# Nanobody variants against Gp34.63 from Okubovirus

Target, Gp34.63: MTKHLSNPRLTTADNLRAGELIEFRNGYKEKRGFLWRKKKVVKRSLYRVENIKKEYRSPTVRIHLEDYQTGEQRVVTLACEREMYAFVMEEY

Starting nanobody, numbered sequentially along the chain: QLQLVESGGGLVQAGGSMRLSCAASGTGLIIYNGWHRQAPGKQRELVAKIEFGRISYDDSVKGRFTISRDNTKNTVYLQMNSLKVEDTAVYYCAAIVFGPDDPIYWGQGTQVTVSS

Predicted structure:
Amino acid sequence: MTKHLSNPRLTTADNLRAGELIEFRNGYKEKRGFLWRKKKVVKRSLYRVENIKKEYRSPTVRIHLEDYQTGEQRVVTLACEREMYAFVMEEY
Amino acid sequence: QLQLVESGGGLVQAGGSMRLSCAASGTGLIIYNGWHRQAPGKQRELVAKIEFGRISYDDSVKGRFTISRDNTKNTVYLQMNSLKVEDTAVYYCAAIVFGPDDPIYWGQGTQVTVSS
């Protein structure tokens, strides 16, 4: 059984909905051996929106996320008007 | 854990059209579908992709090729119009499955030959 993301919904951070998925790209460095060499590996991270907390007229929104792969929870603070793409998981 | 099978290639006259198909089977959350091509003596190059639902094309095929996807058939298409001799190549479909290392899977390729 394969799964797919829906077509993206262009929205802003303060208009995200619980249950939607968003993507962040993370970079990290890898060291190896006696003579290390930096290797930047960009890892795509997918998060499920669990909760959105916005104080009245705040310029930012706090978003509670769960890492889709690991289940790790994190909180991010984003500008309310930050454009982003939201997805819904689709199974076929 | 994903298998990809291309079909639809063959011989076509310049100016003609051809549709390639890539059927996927297996498991996983697919986050990337792409068509790549490799002409003799050249490196494999990206032709068209869908990545997190966003479509983009190599400049050499914009306006002529269209990538699309039918999720109910788990199949990705490449509609190629106004074909040119320089489009001659082996065409490969690719998919990336979301995971710890985002593994990429390739089909076996299908030959497209454009004659003048």

All structures and binding outcomes here are computational predictions, and none has been measured.

## 1. I30S

With I30S, in CDR1 of the nanobody, predicted affinity is lower than for the starting sequence. Ile30 lies against target Thr2 and His4 while its backbone hydrogen-bonds to that of target Lys3. The mutant cannot be placed reliably on the target. Serine could make the same backbone bond, so the larger, nonpolar side chain may be what holds this pairing in place. The starting sequence remains the working design.

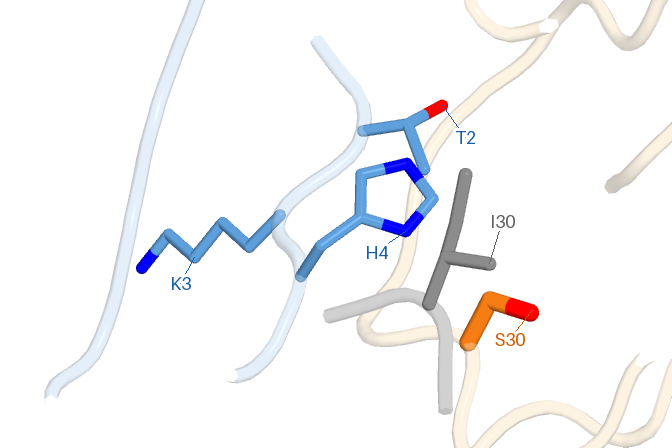
I30S beside target Thr2, Lys3 and His4, with the old side chain in gray, the new one in orange and target residues in blue. These views use one predicted model apiece and draw its polar contacts as dashes; some don't hold up in repeat predictions, and the text doesn't count them.

## 2. E51Q+G99Q

E51Q+G99Q is expected to hurt binding. In CDR2, Glu51 forms salt bridges with target Arg25 and Arg44, while Gly99 in CDR3 only grazes target Lys43 and Gln69. No convincing complex emerges for the mutant. Losing the charge opposite the arginines is a plausible cost, but so is adding a side chain at the glycine.

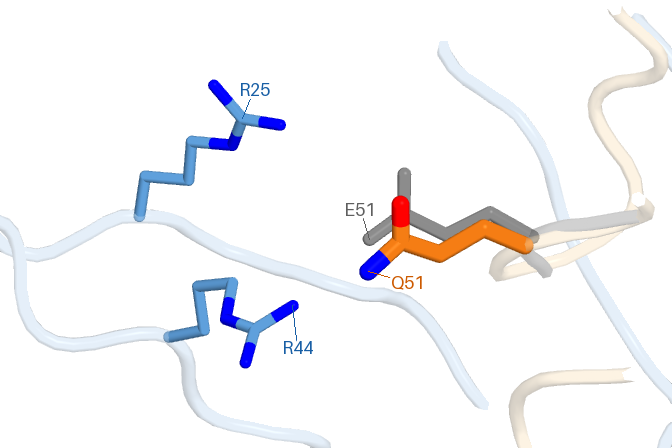
E51Q with target Arg25 and Arg44.

## 3. G28W+D102Y

Predicted affinity falls with G28W+D102Y. Binder Gly28 makes a main-chain hydrogen bond with target Lys3, and Asp102 in CDR3 has only marginal contact with target Arg44. Tryptophan may be hard to fit where the backbones meet, though the mutant's placement is uncertain and the tyrosine could also be responsible.

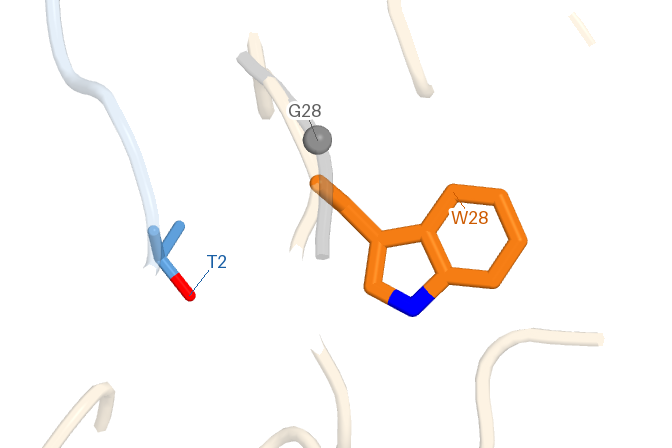
G28W near target Thr2.

## 4. G28D+I30W+F52Y

The triple mutant G28D+I30W+F52Y has lower predicted affinity. It alters the CDR1 residues that pair with the backbone of target Lys3, along with Phe52 in CDR2, whose ring rests among target Leu5, Glu23, Arg44 and Phe87. Every replacement is larger than the original, so crowding is possible, but there is no trustworthy structure and no way to single out one mutation.

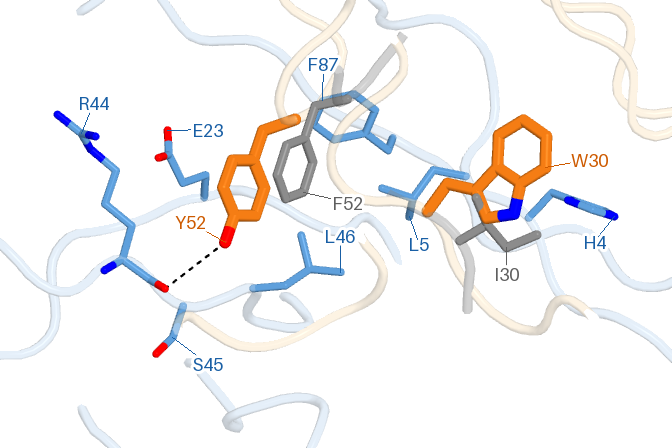
F52Y and I30W among target His4, Leu5, Glu23, Arg44 and Phe87.

## 5. F52L

F52L leaves predicted affinity about the same. The leucine still reaches target Glu23 and Phe87 but gives up the ring's packing against target Leu5 and Arg44. A smaller hydrophobic side chain seems sufficient here, at least in this background. With nothing gained, the working design keeps Phe52.

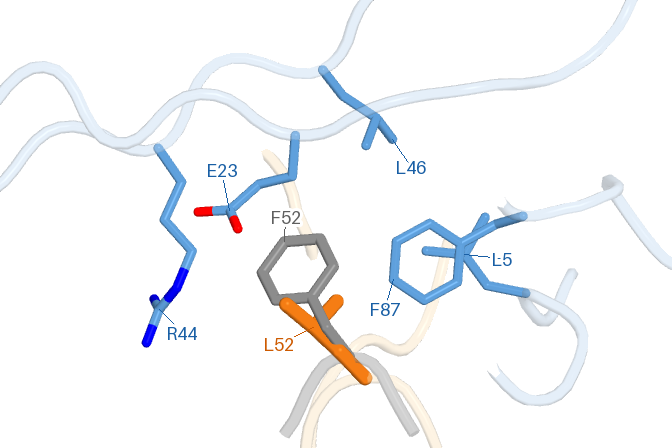
F52L surrounded by target Leu5, Glu23, Arg44, Leu46 and Phe87.

## 6. G26A

G26A, in CDR1, is expected to hurt binding. Gly26 only brushes target Met1 and Thr2, and the alanine mutant has no well-defined position on the target. Such light contacts do not explain the loss.

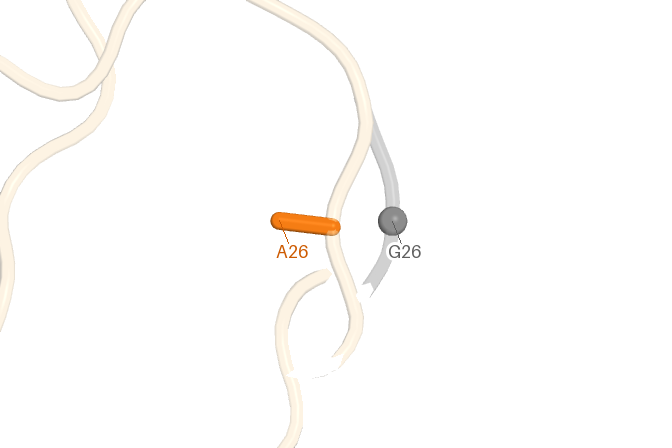
G26A, with no target residue close enough to be drawn.

## 7. I30D+F98M

For I30D+F98M, predicted affinity is lower, so the working design is still the starting sequence. Binder Ile30 covers target Thr2 and His4, and Phe98 in CDR3 lies across target Ser45, Leu46, Tyr68 and Gln69. The mutant's contacts cannot be read with confidence. A charge at the first site or a flexible chain in place of the ring at the second could each loosen the packing.

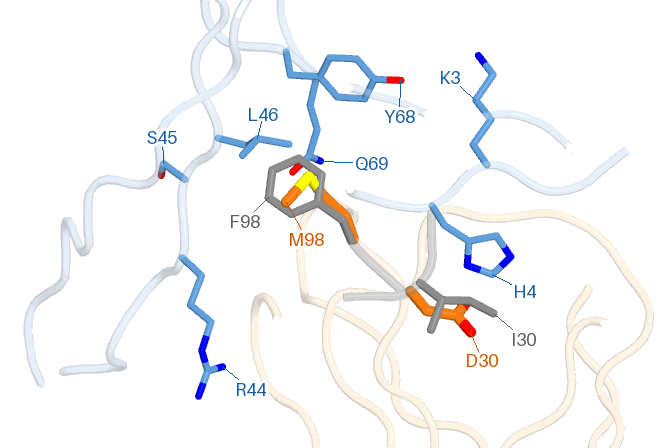
F98M and I30D with target Lys3, His4, Ser45, Leu46, Tyr68 and Gln69.

## 8. N33Y+R54E

With N33Y+R54E, predicted affinity is much higher. Asn33 in CDR1 has no consistent partner, whereas tyrosine is long enough to lie against target His4 and hydrogen-bond to it. In CDR2, Arg54 leans on target Tyr85, and the glutamate that replaces it only skims target Pro8 and Tyr85.

The binder's framework adjusts too. Its Arg69 gains hydrogen bonds to target Asn7 and the backbone of target Leu5, its Asn74 trades a hydrogen bond to target His4 for packing, and its Asn71 comes off target Tyr92. The tyrosine makes the clearer new contact, but an acid may also suit the basic surface facing CDR2. Both mutations enter the working design.

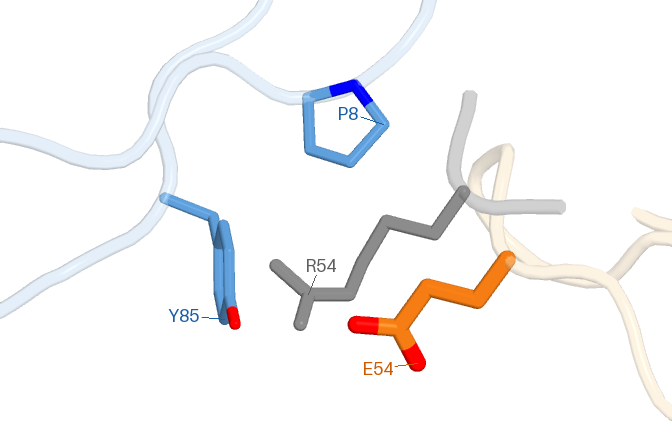
R54E next to target Pro8 and Tyr85.

## 9. G26F+L29I+I30Y

G26F+L29I+I30Y is expected to hurt binding badly. Binder Leu29 nestles among target Lys3, His4, Leu5, Tyr68 and Met89. Its neighbor Ile30 holds target Thr2 and the Lys3 backbone, while binder Gly26 is peripheral. The mutant yields no dependable complex. Moving the branch point at 29 and adding rings on either side may distort a closely fitted loop.

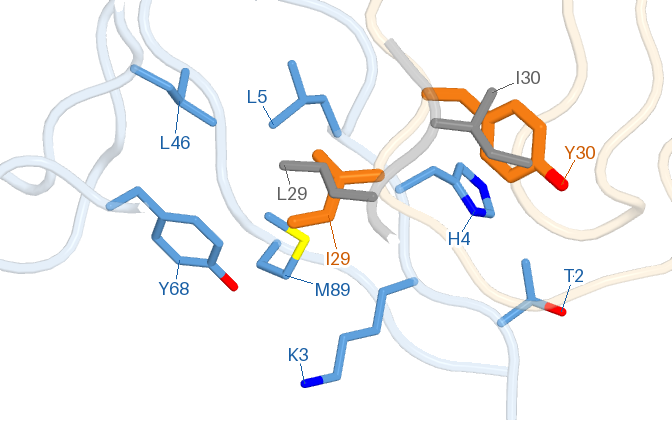
L29I and I30Y with target Thr2, Lys3, His4, Leu5, Tyr68 and Met89.

## 10. T27S+F52E

Predicted affinity drops sharply with T27S+F52E. Thr27 in CDR1 scarcely meets target Met1 and Thr2, but binder Phe52 sits against target Leu5, Arg44, Leu46 and Phe87. A carboxylate on that largely nonpolar patch is the likelier problem, although it is not tested alone and the mutant's binding mode is unresolved.

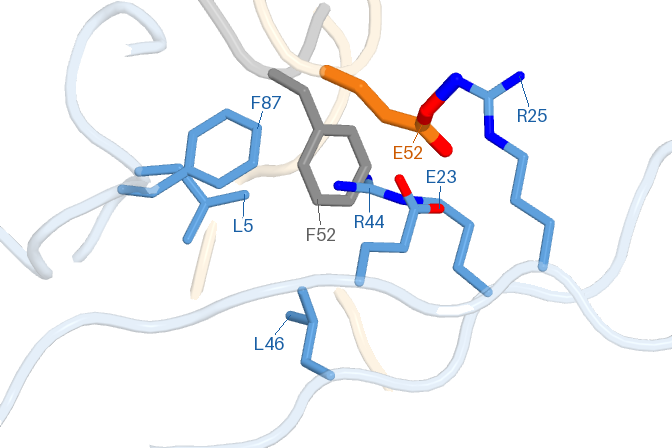
F52E among target Leu5, Glu23, Arg25, Arg44, Leu46 and Phe87.

## 11. G26K

G26K gives a much lower predicted affinity and is not kept. Where glycine hardly reaches the target, lysine rests on target Met1. The binder also gains a backbone hydrogen bond from Thr27 and packing from Asn74, both to target Thr2, and its Phe98 takes over from Pro100 against target Gln69. These changes do not account for the loss, and they show that added contacts need not improve a design.

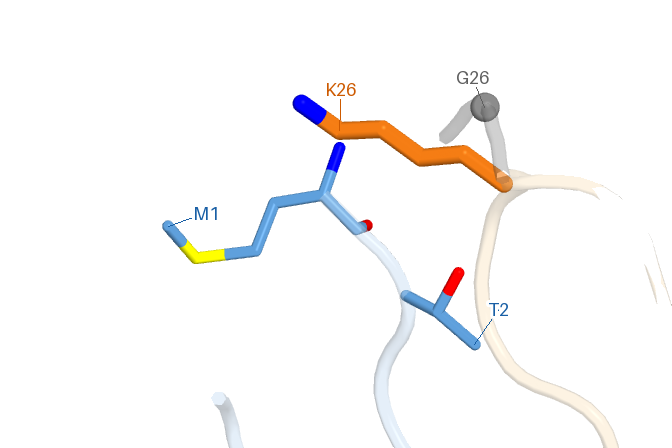
G26K beside target Met1 and Thr2.

## 12. G26S+F98Y+G99A

G26S+F98Y+G99A is expected to help binding. Binder Tyr98 keeps the phenylalanine's contacts with target Leu46 and Tyr68, extends to target Ser45 and Gln69, and hydrogen-bonds to the Leu46 backbone, a job its new hydroxyl is suited to. Binder Ser26 turns a glancing contact into a backbone hydrogen bond with target Thr2. Binder Ala99 loses the glycine's backbone bond to target Lys43 and only just reaches target Gln69.

Elsewhere, binder Ile31 and Asn71 engage target Leu5, binder Asn74 swaps its hydrogen bond to target Thr2 for packing, and binder Gly28 lets go of target Lys3. The contributions cannot be separated here, and all three mutations are carried forward.

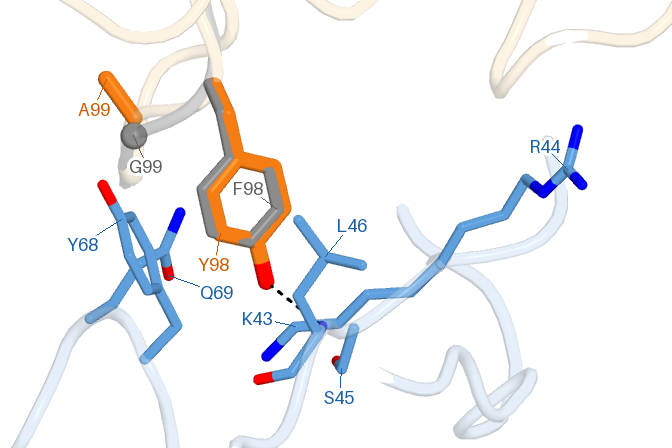
F98Y and G99A with target Lys43, Ser45, Leu46, Tyr68 and Gln69.

## 13. A99G

Reverting one of those mutations with A99G raises predicted affinity. The alanine's faint contact with target Gln69 gives way to the restored backbone hydrogen bond with target Lys43, perhaps because glycine lets CDR3 bend or approach more closely. The previous gain therefore appears to come from G26S, F98Y or both, in spite of the alanine. This mutant becomes the working design.

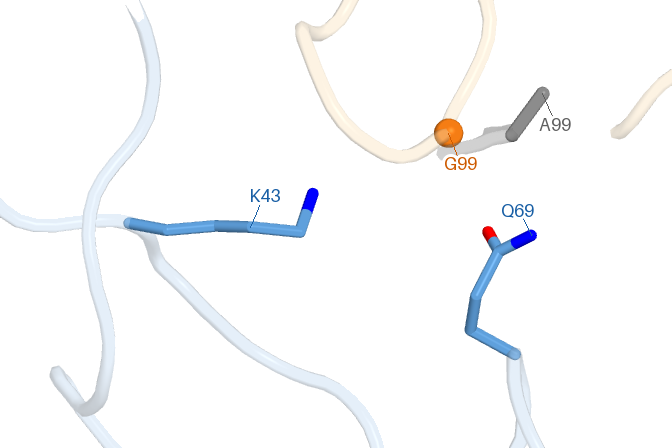
A99G near target Lys43 and Gln69.

## 14. E54R+D102N

For E54R+D102N, predicted affinity is far lower. In the working design as now modelled, Glu54 forms a salt bridge with target Arg44, and binder Asp102 pairs with target Lys29 and Lys43. These bridges disappear: the new arginine lies on target Tyr85 and hydrogen-bonds to it, and the asparagine merely grazes target Lys43.

Binder Glu51 picks up target Arg44 and the framework gains contacts with target His4 and Tyr92, but binder Ile30 loses its hold on target Lys3 and His4, and binder Tyr33 its hydrogen bond to that histidine. Removing negative charge opposite a basic surface is the probable cost, though each mutation's share is unknown.

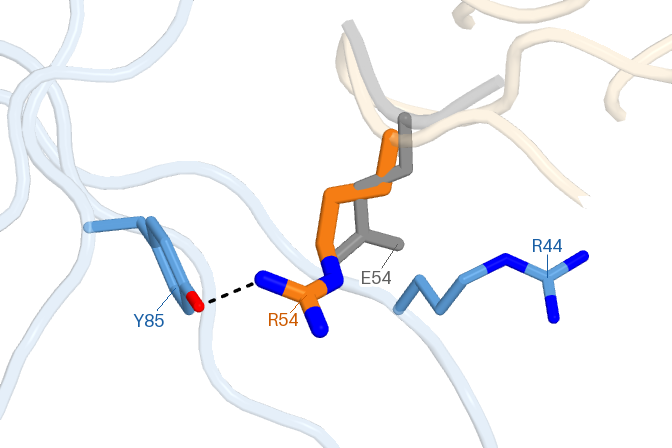
E54R with target Arg44 and Tyr85.

## 15. Y33N+F52Y+D102N

Y33N+F52Y+D102N is expected to hurt binding severely. It removes the ring that engages target His4, neutralizes the acid paired with target Lys29 and Lys43, and adds a hydroxyl to the ring beside target Leu5 and Phe87. No reliable arrangement is found for the mutant. The first and last of these mutations remove specific interactions, which makes them the natural suspects.

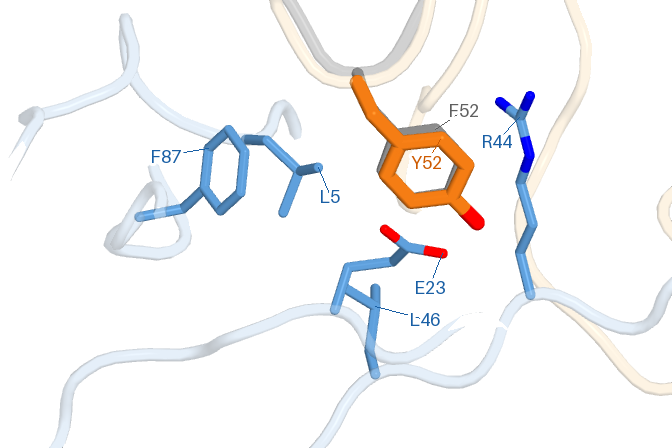
F52Y beside target Leu5, Glu23, Arg44, Leu46 and Phe87.

## 16. L29Q+G53W+D102Y

A large fall in predicted affinity accompanies L29Q+G53W+D102Y. Binder Leu29, tucked against target Lys3, His4, Leu5 and Tyr68, becomes polar. Gly53 in CDR2, just within reach of target Pro8, becomes very bulky, and binder position 102 loses the charge that attracts target Lys29 and Lys43. Any of these could be damaging, and the modelled complex is too uncertain to say which.

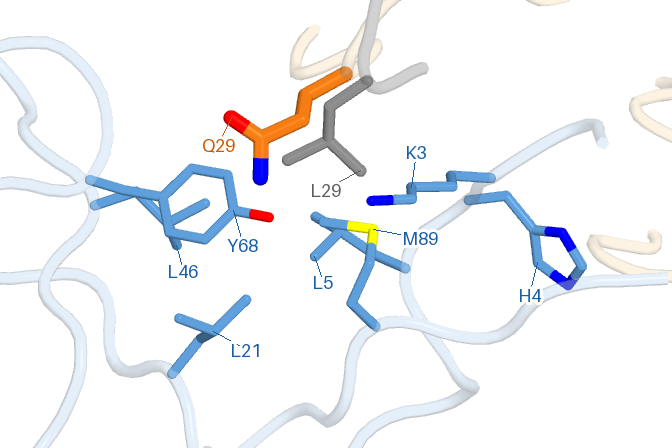
L29Q among target Lys3, His4, Leu5, Leu21, Leu46, Tyr68 and Met89.

## 17. F52Y

On its own, F52Y leaves predicted affinity essentially unchanged. Tyrosine retains the packing against target Leu5, Arg44, Leu46 and Phe87 and adds a hydrogen bond to the Arg44 backbone. It no longer rests on target Glu23, and binder Asn71 loses its bond to the backbone of target Leu5. This tolerance suggests that the loss in mutant 15 owes more to Y33N, D102N or both. The working design retains phenylalanine.

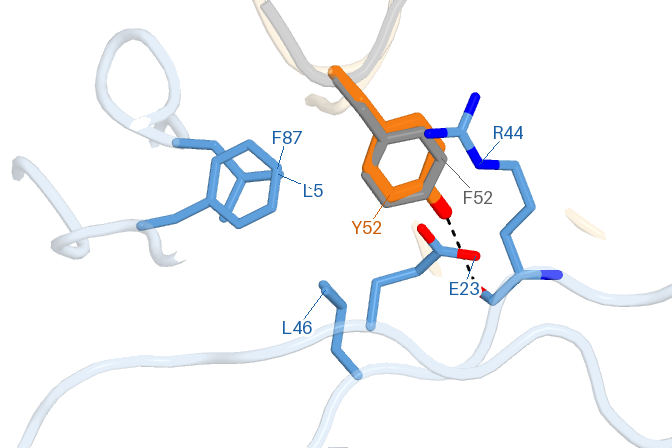
F52Y with target Leu5, Glu23, Arg44, Leu46 and Phe87.

## 18. Y98L+P100Q

Predicted affinity is much lower with Y98L+P100Q. Binder Tyr98 spans target Lys43, Ser45, Leu46 and Tyr68 and bonds to the Leu46 backbone, while binder Pro100 sits against target Gln69. Leucine has neither the ring nor the hydroxyl, and glutamine lacks proline's rigidity. Either could unsettle CDR3, though there is no credible structure of the mutant to confirm it.

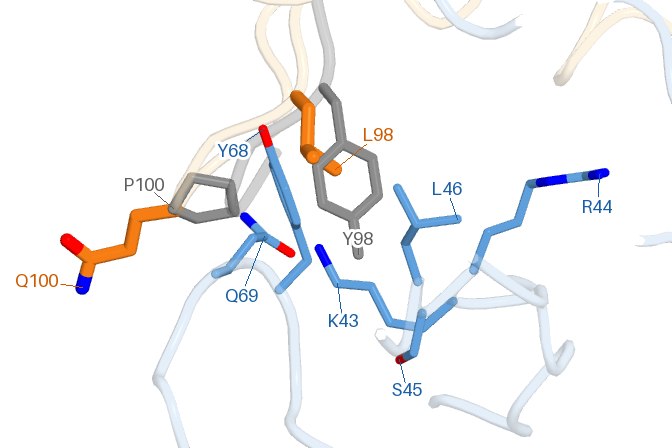
Y98L and P100Q near target Lys43, Ser45, Leu46, Tyr68 and Gln69.

## 19. E54W

E54W is expected to hurt binding and is not adopted. Tryptophan exchanges the salt bridge with target Arg44 for packing against target Pro8 and Tyr85. Binder Glu51 takes over the arginine and binder Gly28 regains its bond to target Lys3, but binder Asn71 and Asn74 lose hydrogen bonds to the backbones of target Leu5 and Tyr92, and binder Tyr98 leaves target Lys43. As a single mutation, this is the cleanest evidence that an acid suits position 54 better than a large aromatic.

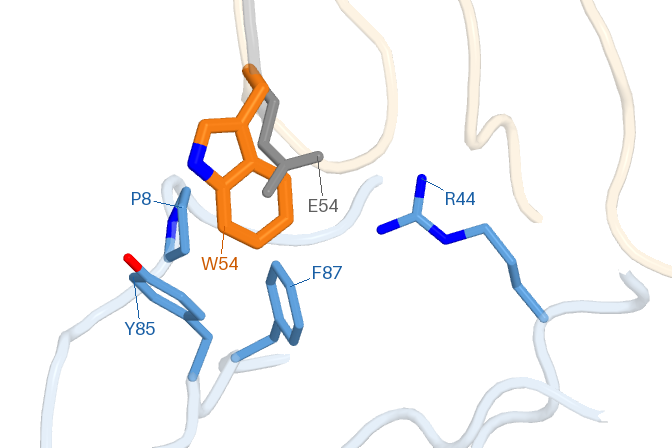
E54W with target Pro8, Arg44, Tyr85 and Phe87.

## What the predictions favor against Gp34.63

The best design is mutant 13. It differs from the start by G26S+N33Y+R54E+F98Y and has a much higher predicted affinity, with a confidently modelled interface.

Final sequence: QLQLVESGGGLVQAGGSMRLSCAASSTGLIIYYGWHRQAPGKQRELVAKIEFGEISYDDSVKGRFTISRDNTKNTVYLQMNSLKVEDTAVYYCAAIVYGPDDPIYWGQGTQVTVSS

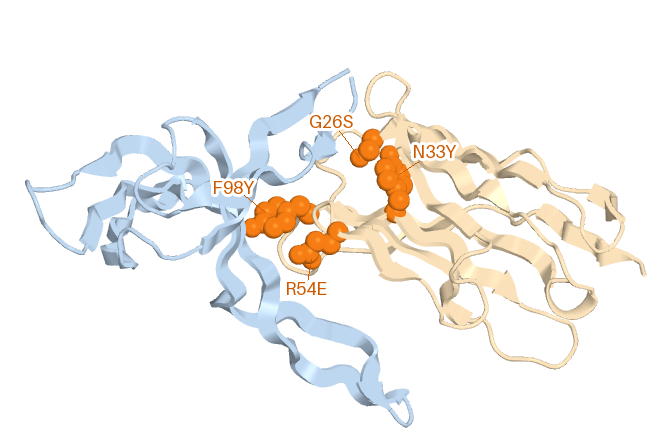
The whole final complex, with the target pale blue, the binder pale orange and the side chains that differ from the start as orange spheres.

The predictions favor a binder that lays CDR1 along the target's N-terminal segment, from Thr2 to Leu5. Binder Leu29, Ile30 and Ile31 supply aliphatic packing, Ile30 also pairs with the target backbone, and binder Tyr33 reaches target His4. Framework residues Arg69, Asn71 and Asn74 add hydrogen bonds alongside, though they are never varied.

In CDR2, position 52 appears to want an uncharged, largely hydrophobic side chain against target Phe87, with leucine and tyrosine each comparable to phenylalanine. In CDR3, the favored arrangement is tyrosine at 98 over target Leu46 and Tyr68, glycine at 99 bonding to target Lys43, and proline at 100. Acids at binder positions 54 and 102 complement the target's Arg44, Lys29 and Lys43. The preferences for Gly99 and Glu54 in the binder rest on single mutations, while those for Ser26, Leu29, Tyr33, Tyr98, Pro100 and Asp102 are inferred from combinations.

The predictions argue against alanine or lysine at binder position 26, serine at 30, tryptophan at 54 and alanine at 99. Less directly, they also disfavor bulky rings at 26, 28 and 30, a polar side chain at 29, an acid at 52, and removal of the negative charges that face the target's basic surface.